A surface that mixes hydrophobic side chains with acidic and basic ones poses an awkward problem: a binder must cover the oily parts without stranding a charge away from water. The site considered here, on a DUF4406 domain-containing protein from Lactococcus, is such a surface.

Target sequence: MIKKWYLSTPMNGKTEKEIQAALQRGIDWVNNRGEEYHNPYNPANAKFVKGKVIDPKPIKMLAEAIKPMDDCTGILIIGDRKSLDLSKGCFIEHEVALEYGKDRVFLE

Starting nanobody (VHH): QLQLQESGPGLVKPSETLSLTCTVSGGSSWSPLSYWGWIRQPPGKGLEWIGHININGRTRYNPSLENRVTISVDTSKNQFSLKLSSVTAADTAVYYCARNPGPSPYTGTVIVDYRGQGTLVTVSS

In silico complex, binder last:
């Protein structure tokens, strides 16, 4: 079975640079294991105010981001503890992973 | 900054209840977005997830232990606890309290984002 990781990182209040740096740490982690990933981040759908993502969580957008998790074996949760404690999007993705039997890895 | 400290008896007799408390200090206020719980490592074996709870009372237990496990949280004391009933020698292990503990069904490992130093509990006559 080929392992495939859904990349989850806090976005609200983050710059594009911060989001991409976090995602790159996750991608590097996955690639170092010879495994696969799905990156649900689409910068064309992100809304930035003063260089930072505003809360992008209409239910429709969250549902679209989560659909590909069905094809993943795990979730890679990327971020420091404070950012993760404040991220409703990451929390919801984490809850789906717990309820639907996906592996979890926390990466800072 | 965040600190988790296990406390409780290091020796428990067979058939009795193992009872541990974790004191949480150095962190921010309690958030329902995080889970608190327990893992253990029997001698010479891998880590085993026991269960977790959030401050709203949502709990999940390892199915192999769920008949014997109760996890509770008391935010007014900054504590959460483990009770494991009807213990046997197989329950001898190092017990860790942890933030966001849970299983990894595909890899078979146990993942946490933060844990305490652990406390040895021996079940012996």
């Amino acid at each position: 079975m080929i392992k495939k990781w859904y990349l989850s990182t806090p976005m609200n209040g983050k710059t594009e640079k911060e989001i991409q740096a976090a995602l790159q740490r996750g991608i590097d982690w996955v690639n170092n294991r010879g495994e696969e990933y799905h990156n649900p981040y689409n910068p064309a759908n992100a809304k930035f105010v003063k260089g930072k993502v505003i809360d992008p969580k209409p239910i429709k957008m969250l549902a679209e981001a989560i659909k590909p998790m069905d094809d993943c074996t795990g979730i890679l949760i990327i971020g420091d503890r404070k950012s993760l404690d404040l991220s409703k999007g990451c929390f919801i993705e984490h809850e789906v992973a717990l309820e639907y039997g996906k592996d979890r890895v926390f990466l800072e | 900054q965040l600190q988790l400290q296990e406390s409780g008896p290091g020796l428990v007799k067979p058939s009795e209840t193992l009872s541990l408390t974790c004191t949480v200090s150095g962190g921010s206020s309690w958030s329902p977005l995080s889970y608190w719980g327990w893992i253990r490592q029997p001698p010479g074996k891998g880590l085993e997830w026991i269960g977790h709870i959030n401050i709203n009372g949502r709990t999940r237990y390892n199915p192999s232990l769920e008949n014997r496990v109760t996890i509770s949280v008391d935010t007014s004391k900054n504590q959460f606890s483990l009770k494991l009933s009807s213990v046997t020698a197989a329950d001898t292990a190092v017990y860790y309290c942890a933030r966001n503990p849970g299983p990894s069904p595909y890899t078979g490992t146990v993942i946490v984002d933060y844990r305490g130093q652990g406390t040895l509990v021996t079940v012996s006559s």

Residues are numbered sequentially along each chain, not by an antibody scheme. All structures were modeled, and every effect on binding is an estimate that no experiment has tested. Each candidate was made from the best design so far, called the template.

## Candidate 1: Gly102Thr

Gly102Thr replaced a CDR3 glycine that only grazed target Arg104. The variant's predicted grip on the target was looser than before. No reliable pose emerged, so contacts could not explain the loss. A branched residue may have strained the loop in this sequence context.

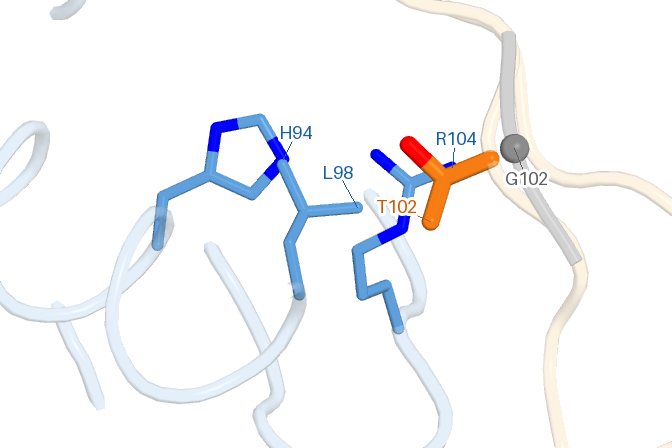
Gly102Thr laid onto the earlier pose, with the old residue gray, the new one orange, and target His94, Leu98 and Arg104 blue. In every panel, a dashed line is a polar contact in that particular model; a bond that most other predictions lack is treated as absent in the text.

## Candidate 2: CDR3 prolines

Pro103Ala replaced a proline that brushed target Arg104, and Pro105Glu one that rested on target Gly101 and Asp103. Next to the template, the variant was predicted to bind worse. Its placement was uncertain. Losing the prolines could have loosened the loop, or target Asp103 could have repelled the glutamate.

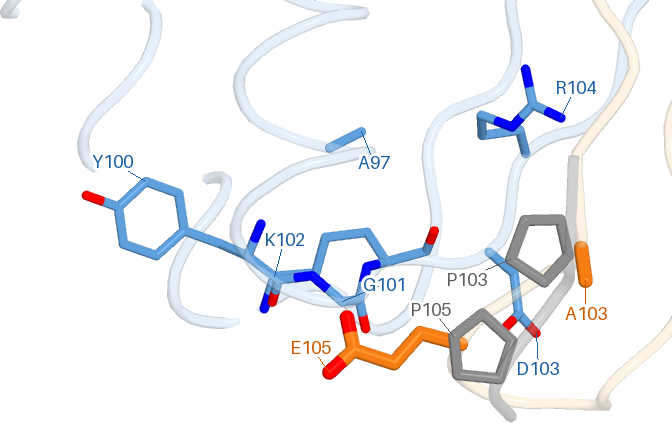
Pro105Glu and Pro103Ala laid onto the earlier pose, near target Gly101, Asp103 and Arg104.

## Candidate 3: Leu33Phe

Leu33Phe enlarged a CDR1 side chain that lay against target Phe91. There was reason to expect stronger binding, and this became the template. The phenylalanine kept that contact and also reached target Asp85, Leu86, Ser87 and Lys88, while binder Ser31 gained a hydrogen bond to the Asp85 backbone. The broad ring probably covered this patch more fully than leucine could.

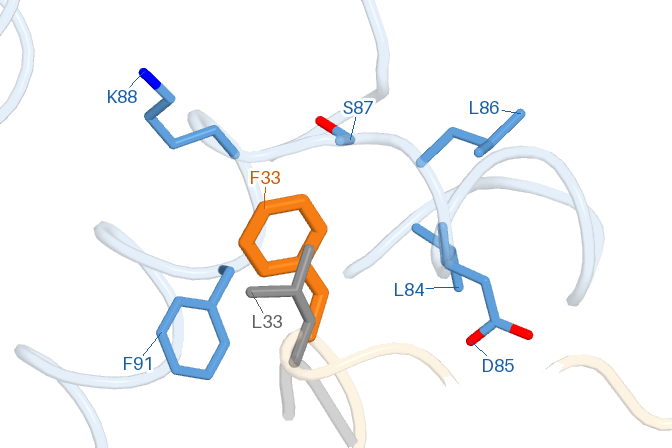
Leu33Phe beside target Asp85, Leu86, Ser87, Lys88 and Phe91.

## Candidate 4: Positions 33 and 106

Phe33Leu removed that ring from beside target Phe91, and Tyr106Ser shortened a CDR3 residue lying on target Met1, Thr73 and Asp103. Modeled engagement of the target waned. The leucine touched target Leu84, Phe91 and His94, while the serine hydrogen-bonded to Asp103 but lost the tyrosine's packing. Either missing ring could have been responsible.

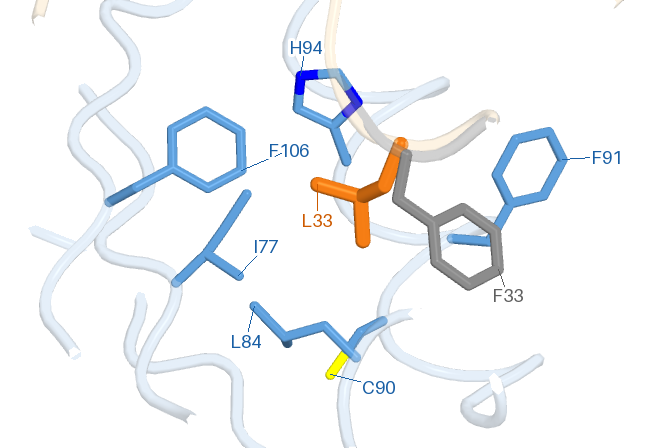
Phe33Leu near target Leu84, Phe91 and His94, with the old binder laid onto the new pose.

## Candidate 5: Positions 99 and 107

Arg99Trp replaced a CDR3 arginine that sat against target Arg81 and formed a salt bridge with Asp85. Thr107Lys lengthened a residue that skimmed target Lys3 and Asp103. Under these changes, predicted binding was far worse, with no dependable pose. Losing the salt bridge, adding bulk or bringing a positive charge near target Lys3 might each have contributed.

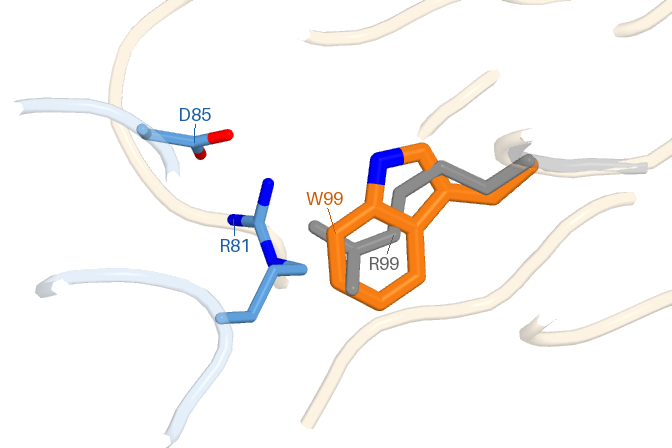
Arg99Trp laid onto the earlier pose, beside target Arg81 and Asp85.

## Candidate 6: Positions 99 and 106

Arg99Ser removed the same arginine, and Tyr106Phe took the hydroxyl from the ring resting on target Met1, Thr73 and Asp103. The computed grip was far looser, and the binder could not be placed reliably. Since phenylalanine preserves the ring, the lost arginine was the likelier cause, although neither change was tested alone.

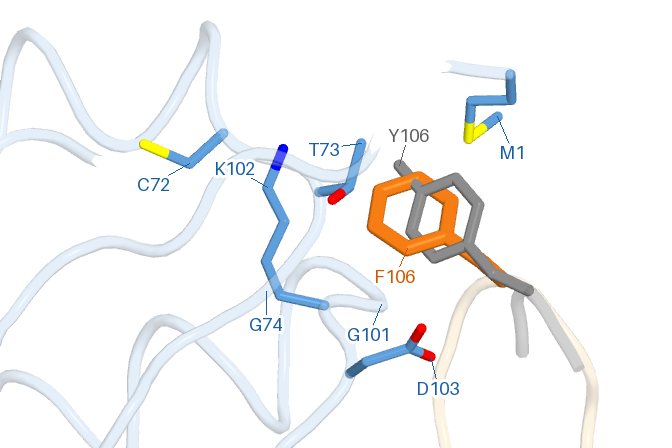
Tyr106Phe laid onto the earlier pose, near target Met1, Thr73 and Asp103.

## Candidate 7: Positions 34 and 58

Ser34Asp replaced a CDR1 serine hydrogen-bonded to target Asp85, and Arg58Leu a CDR2 arginine paired with target Glu95. The variant was predicted to bind about as well as the template, which was retained. In a shifted pose, the aspartate formed a salt bridge with target Arg81, while the leucine scarcely reached Glu95. The new ion pair may have offset the lost one.

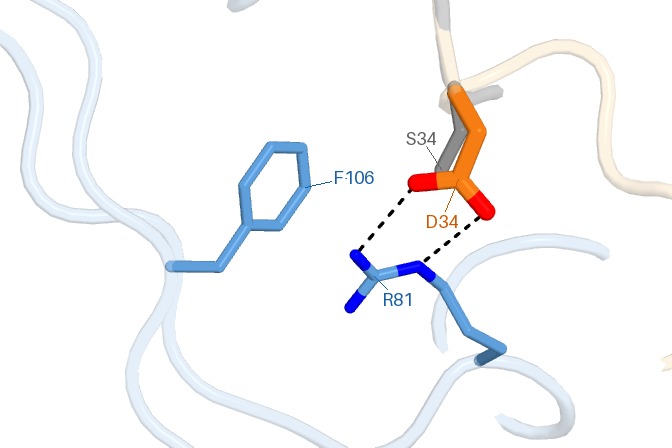
Ser34Asp near target Arg81 and Phe106, with the old binder laid onto the new pose.

## Candidate 8: Positions 32, 34, 102 and 104

Ser34Asp again replaced the serine bonded to target Asp85. It came with Pro32Lys, Gly102Thr and Ser104Thr, at positions that lightly touched target Phe91, Arg104 and Asp103, respectively. Binding was expected to be stronger, and all four changes entered the template.

The pose shifted, with the lysine lying against target Phe91 and the aspartate pairing with Arg81, while both threonines made only marginal contact. Gaining that salt bridge while keeping binder Arg58 plausibly helped, but no change was isolated. Gly102Thr, unfavorable alone, was at least tolerated in this company.

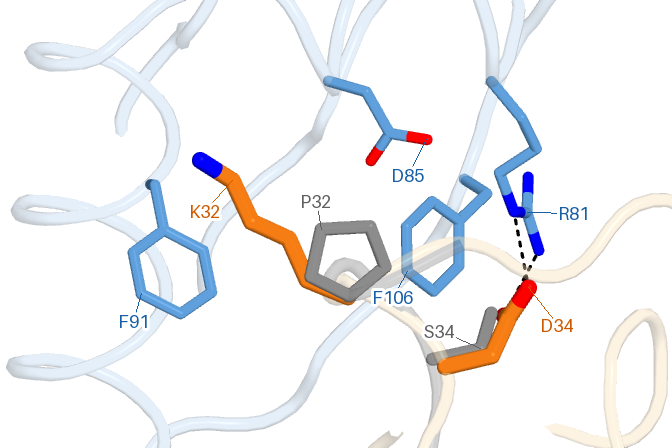
Ser34Asp and Pro32Lys near target Arg81, Asp85 and Phe91, with the old binder laid onto the new pose.

## Candidate 9: Positions 32, 100, 102 and 112

Lys32Pro and Thr102Gly reverted residues that rested on target Phe91 and grazed Arg104, respectively. Asn100Asp altered a residue that hydrogen-bonded to target Arg104 and touched Phe106, and Val112Ser one with no lasting contact. Predicted engagement weakened. The binder moved, and the aspartate formed a salt bridge with target Arg104 but lost the asparagine's packing. An added ion pair apparently could not repay what the set gave up.

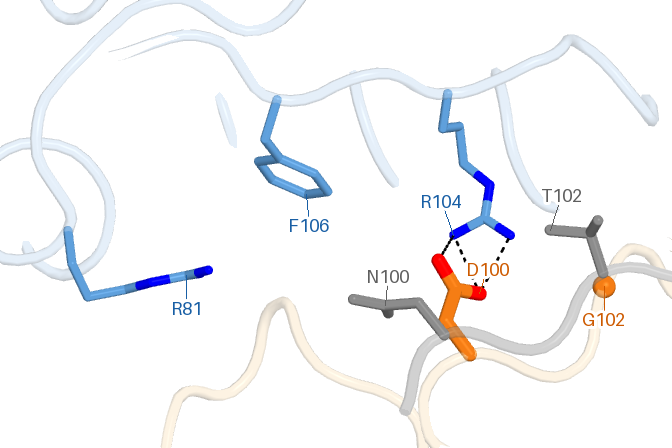
Asn100Asp and Thr102Gly beside target Arg81, Arg104 and Phe106.

## Candidate 10: Positions 105 and 107

Pro105Arg replaced a proline that by now had no stable contact, and Thr107Ser trimmed a residue just within reach of target Asp103. Under this pair, modeled binding was better, and both were carried forward.

The arginine lay against target Tyr100 and Gly101, its backbone hydrogen-bonding to that of Gly101, and the serine bonded to target Asp103. Binder Thr104 gained hydrogen bonds to target Gly101 and Asp103, as did binder Tyr106 to target Lys102. Together, the changes seemed to seat the whole CDR3 tip more closely.

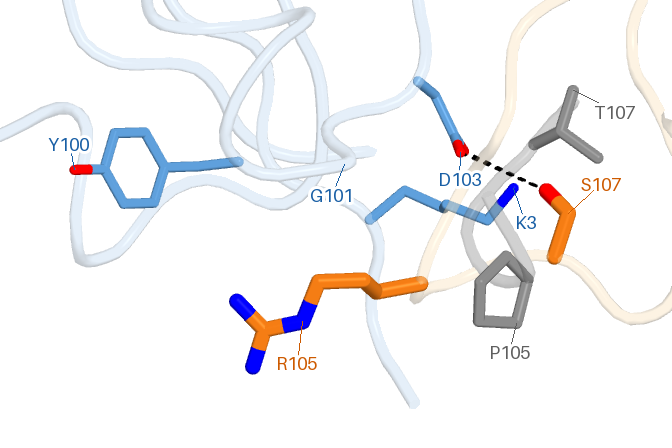
Pro105Arg and Thr107Ser near target Tyr100, Gly101 and Asp103, with the old binder laid onto the new pose.

## Candidate 11: Phe33Leu

Phe33Leu replaced a ring now nestled among target Leu84, Asp85, Cys90, Phe91, His94 and Phe106. The predicted grip loosened. Of those neighbors, leucine kept only Leu84, Phe91 and His94, and some CDR3 contacts also disappeared. This single change mirrored candidate 3, suggesting that the larger ring fitted better in both poses.

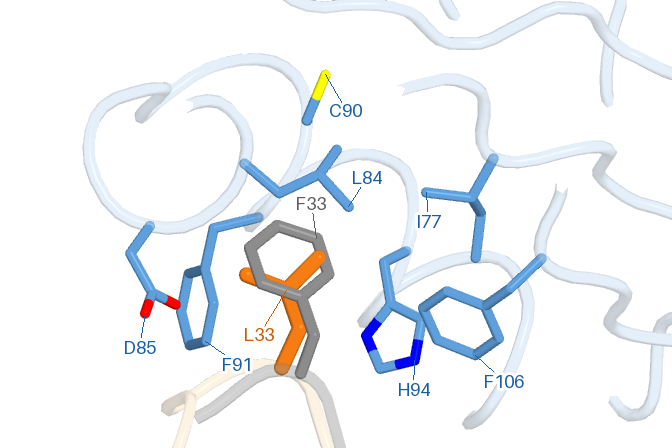
Phe33Leu among target Leu84, Cys90, Phe91, His94 and Phe106.

## Candidate 12: Positions 99, 100, 103 and 105

Arg99Glu reversed a charge near target Arg81, and Asn100Glu replaced the partner of target Arg104 and Phe106. Pro103Ser altered a residue skimming target Leu98 and Gly101, and Arg105Trp one lying on target Tyr100 and Gly101. Compared with the template, the variant was computed to bind far worse.

In a shifted pose, the tryptophan lay against target Arg81, Leu84, Phe106 and Glu108, and the other new residues found no steady partner. CDR3 had apparently lost its seating, and the glutamate at 99 never paired with target Arg81.

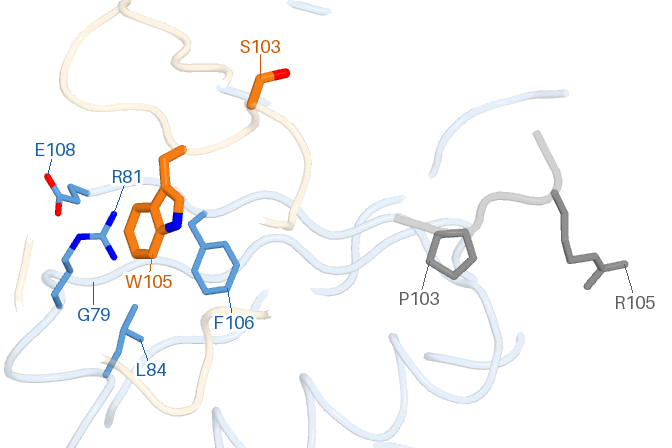
Arg105Trp and Pro103Ser with target Arg81, Leu84, Phe106 and Glu108, the old binder laid onto the new pose.

## Candidate 13: Positions 35, 52, 60 and 107

Tyr35Leu, His52Tyr and Arg60Leu changed residues that all touched target Leu98. The old tyrosine also hydrogen-bonded to target Glu95, and the arginine paired with Glu95 and Glu99. Ser107Tyr replaced the serine bonded to target Asp103. Engagement declined in the model.

As the pose shifted, binder Leu35 met target Leu98 and Arg104, binder Tyr52 only brushed Leu98, and positions 60 and 107 lost contact. Removing polar partners of the target's acids was a likely cost, even though binder Arg58 picked up target Glu99.

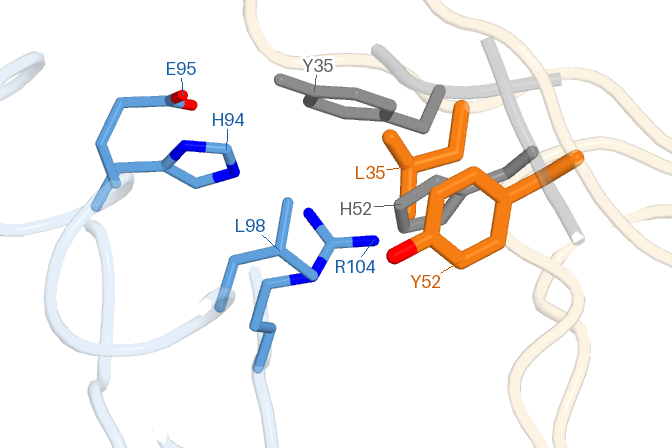
Tyr35Leu and His52Tyr beside target His94, Glu95, Leu98 and Arg104.

## Candidate 14: Arg105Tyr

Arg105Tyr replaced the arginine lying along target Tyr100 and Gly101. There was reason to expect weaker binding. The tyrosine made no persistent contact, and binder Thr102 and Thr104 lost their hydrogen bonds to the target. The long, flexible arginine probably helped hold its neighbors in place in a way the ring could not.

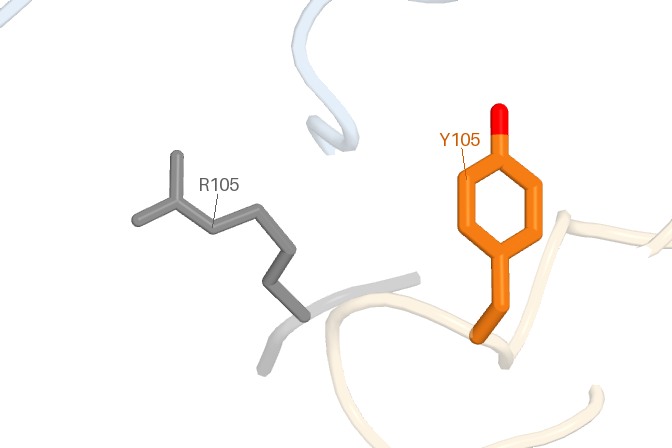
Arg105Tyr with the old binder laid onto the new pose and no target residue close enough to draw.

## Candidate 15: Positions 32 and 33

Lys32Arg exchanged the lysine resting on target Asp85 and Phe91, and Phe33Leu again removed the ring from the pocket around target Cys90. Under these changes, computed binding was worse. The arginine hydrogen-bonded with target Asp85 and Ser87, but the leucine lost packing against Asp85, Cys90 and Phe106. Given candidate 11, the underfilled pocket was the likely cause.

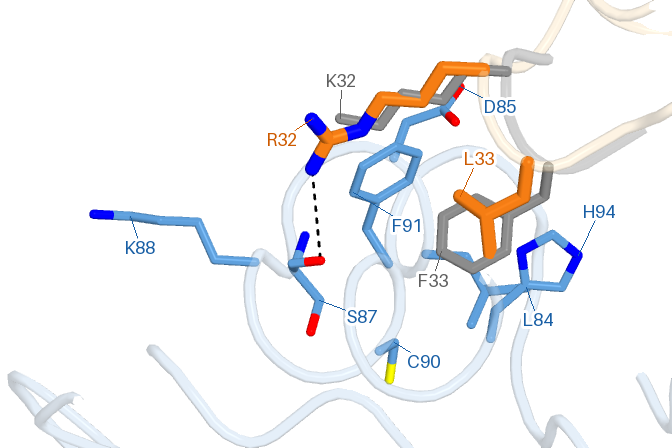
Phe33Leu and Lys32Arg beside target Leu84, Asp85, Ser87, Phe91 and His94.

## Candidate 16: Positions 33 and 100

Phe33Ile replaced the same pocket-filling ring, and Asn100Val removed the amide bonded to target Arg104. The predicted grip was far looser, and no trustworthy pose remained to explain why. Isoleucine offers less surface than phenylalanine, and valine's side chain cannot hydrogen-bond, so both contacts may have suffered.

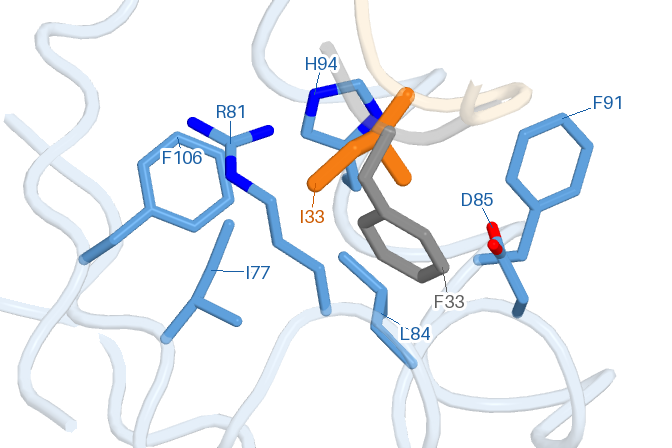
Phe33Ile laid onto the earlier pose, among target Leu84, Phe91, His94 and Phe106.

## Candidate 17: Positions 52, 99, 103 and 105

His52Val changed a residue touching target Leu98, and Arg99Ser one near target Arg81. Pro103Tyr replaced the proline grazing target Leu98 and Gly101, and Arg105Ser the arginine on target Tyr100 and Gly101. Next to the template, the variant was predicted to bind far worse. None of the new residues held a contact, and binder Arg60 lost its salt bridge to target Glu95, suggesting that CDR2 and CDR3 had both loosened.

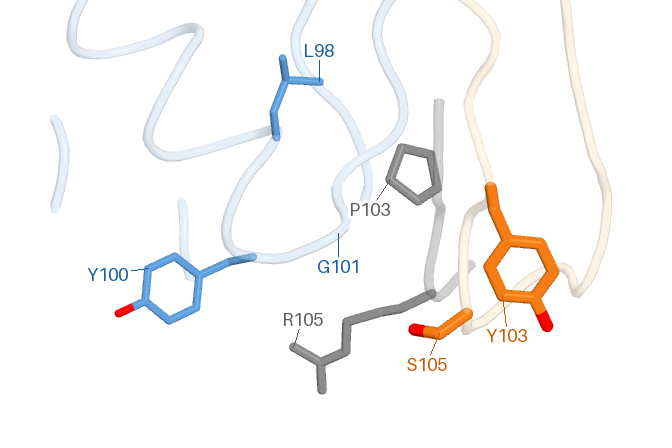
Arg105Ser and Pro103Tyr with target Leu98, Tyr100 and Gly101.

## The resulting design

Candidate 10 was the best overall, with a confidently modeled interface and far better predicted binding than the start. It carried Pro32Lys, Leu33Phe, Ser34Asp, Gly102Thr, Ser104Thr, Pro105Arg and Thr107Ser.

Final sequence: QLQLQESGPGLVKPSETLSLTCTVSGGSSWSKFDYWGWIRQPPGKGLEWIGHININGRTRYNPSLENRVTISVDTSKNQFSLKLSSVTAADTAVYYCARNPTPTRYSGTVIVDYRGQGTLVTVSS

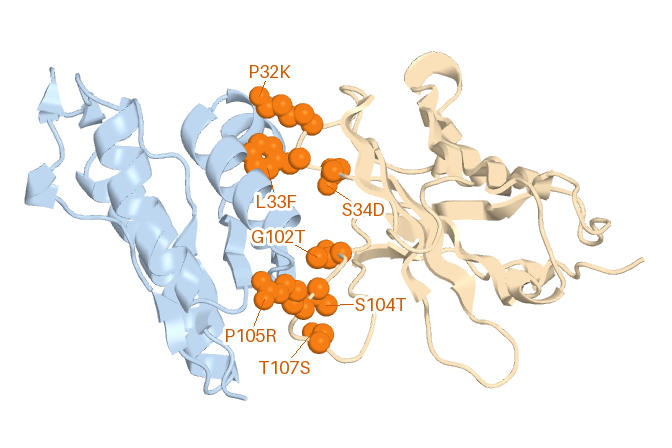
The final complex, with the target pale blue, the binder pale orange and side chains that differ from the start as orange spheres.

## What this target wants

The predictions most clearly favored phenylalanine at binder position 33, filling the pocket lined by target Leu84, Cys90, Phe91, His94 and Phe106. Nearby, they favored a lysine at 32 lying on target Phe91 and an aspartate at 34 facing target Arg81, though only as part of a group. Along the target's acidic helix, the best model kept binder Tyr35, Arg58 and Arg60 as partners for the glutamates, with binder His52 on target Leu98.

In CDR3, the predictions favored arginine over tyrosine at 105. With less direct support, they also favored a neutral amide at 100, an aromatic ring at 106, and small hydroxyl-bearing residues at 104 and 107 to meet target Asp103.

They argued against smaller aliphatic residues at 33 and against stripping polar partners from the target's acids. Every candidate that replaced binder Arg99 was predicted to bind far worse, although each carried other changes too. The models therefore favored keeping that arginine, despite the like charge of target Arg81 beside it.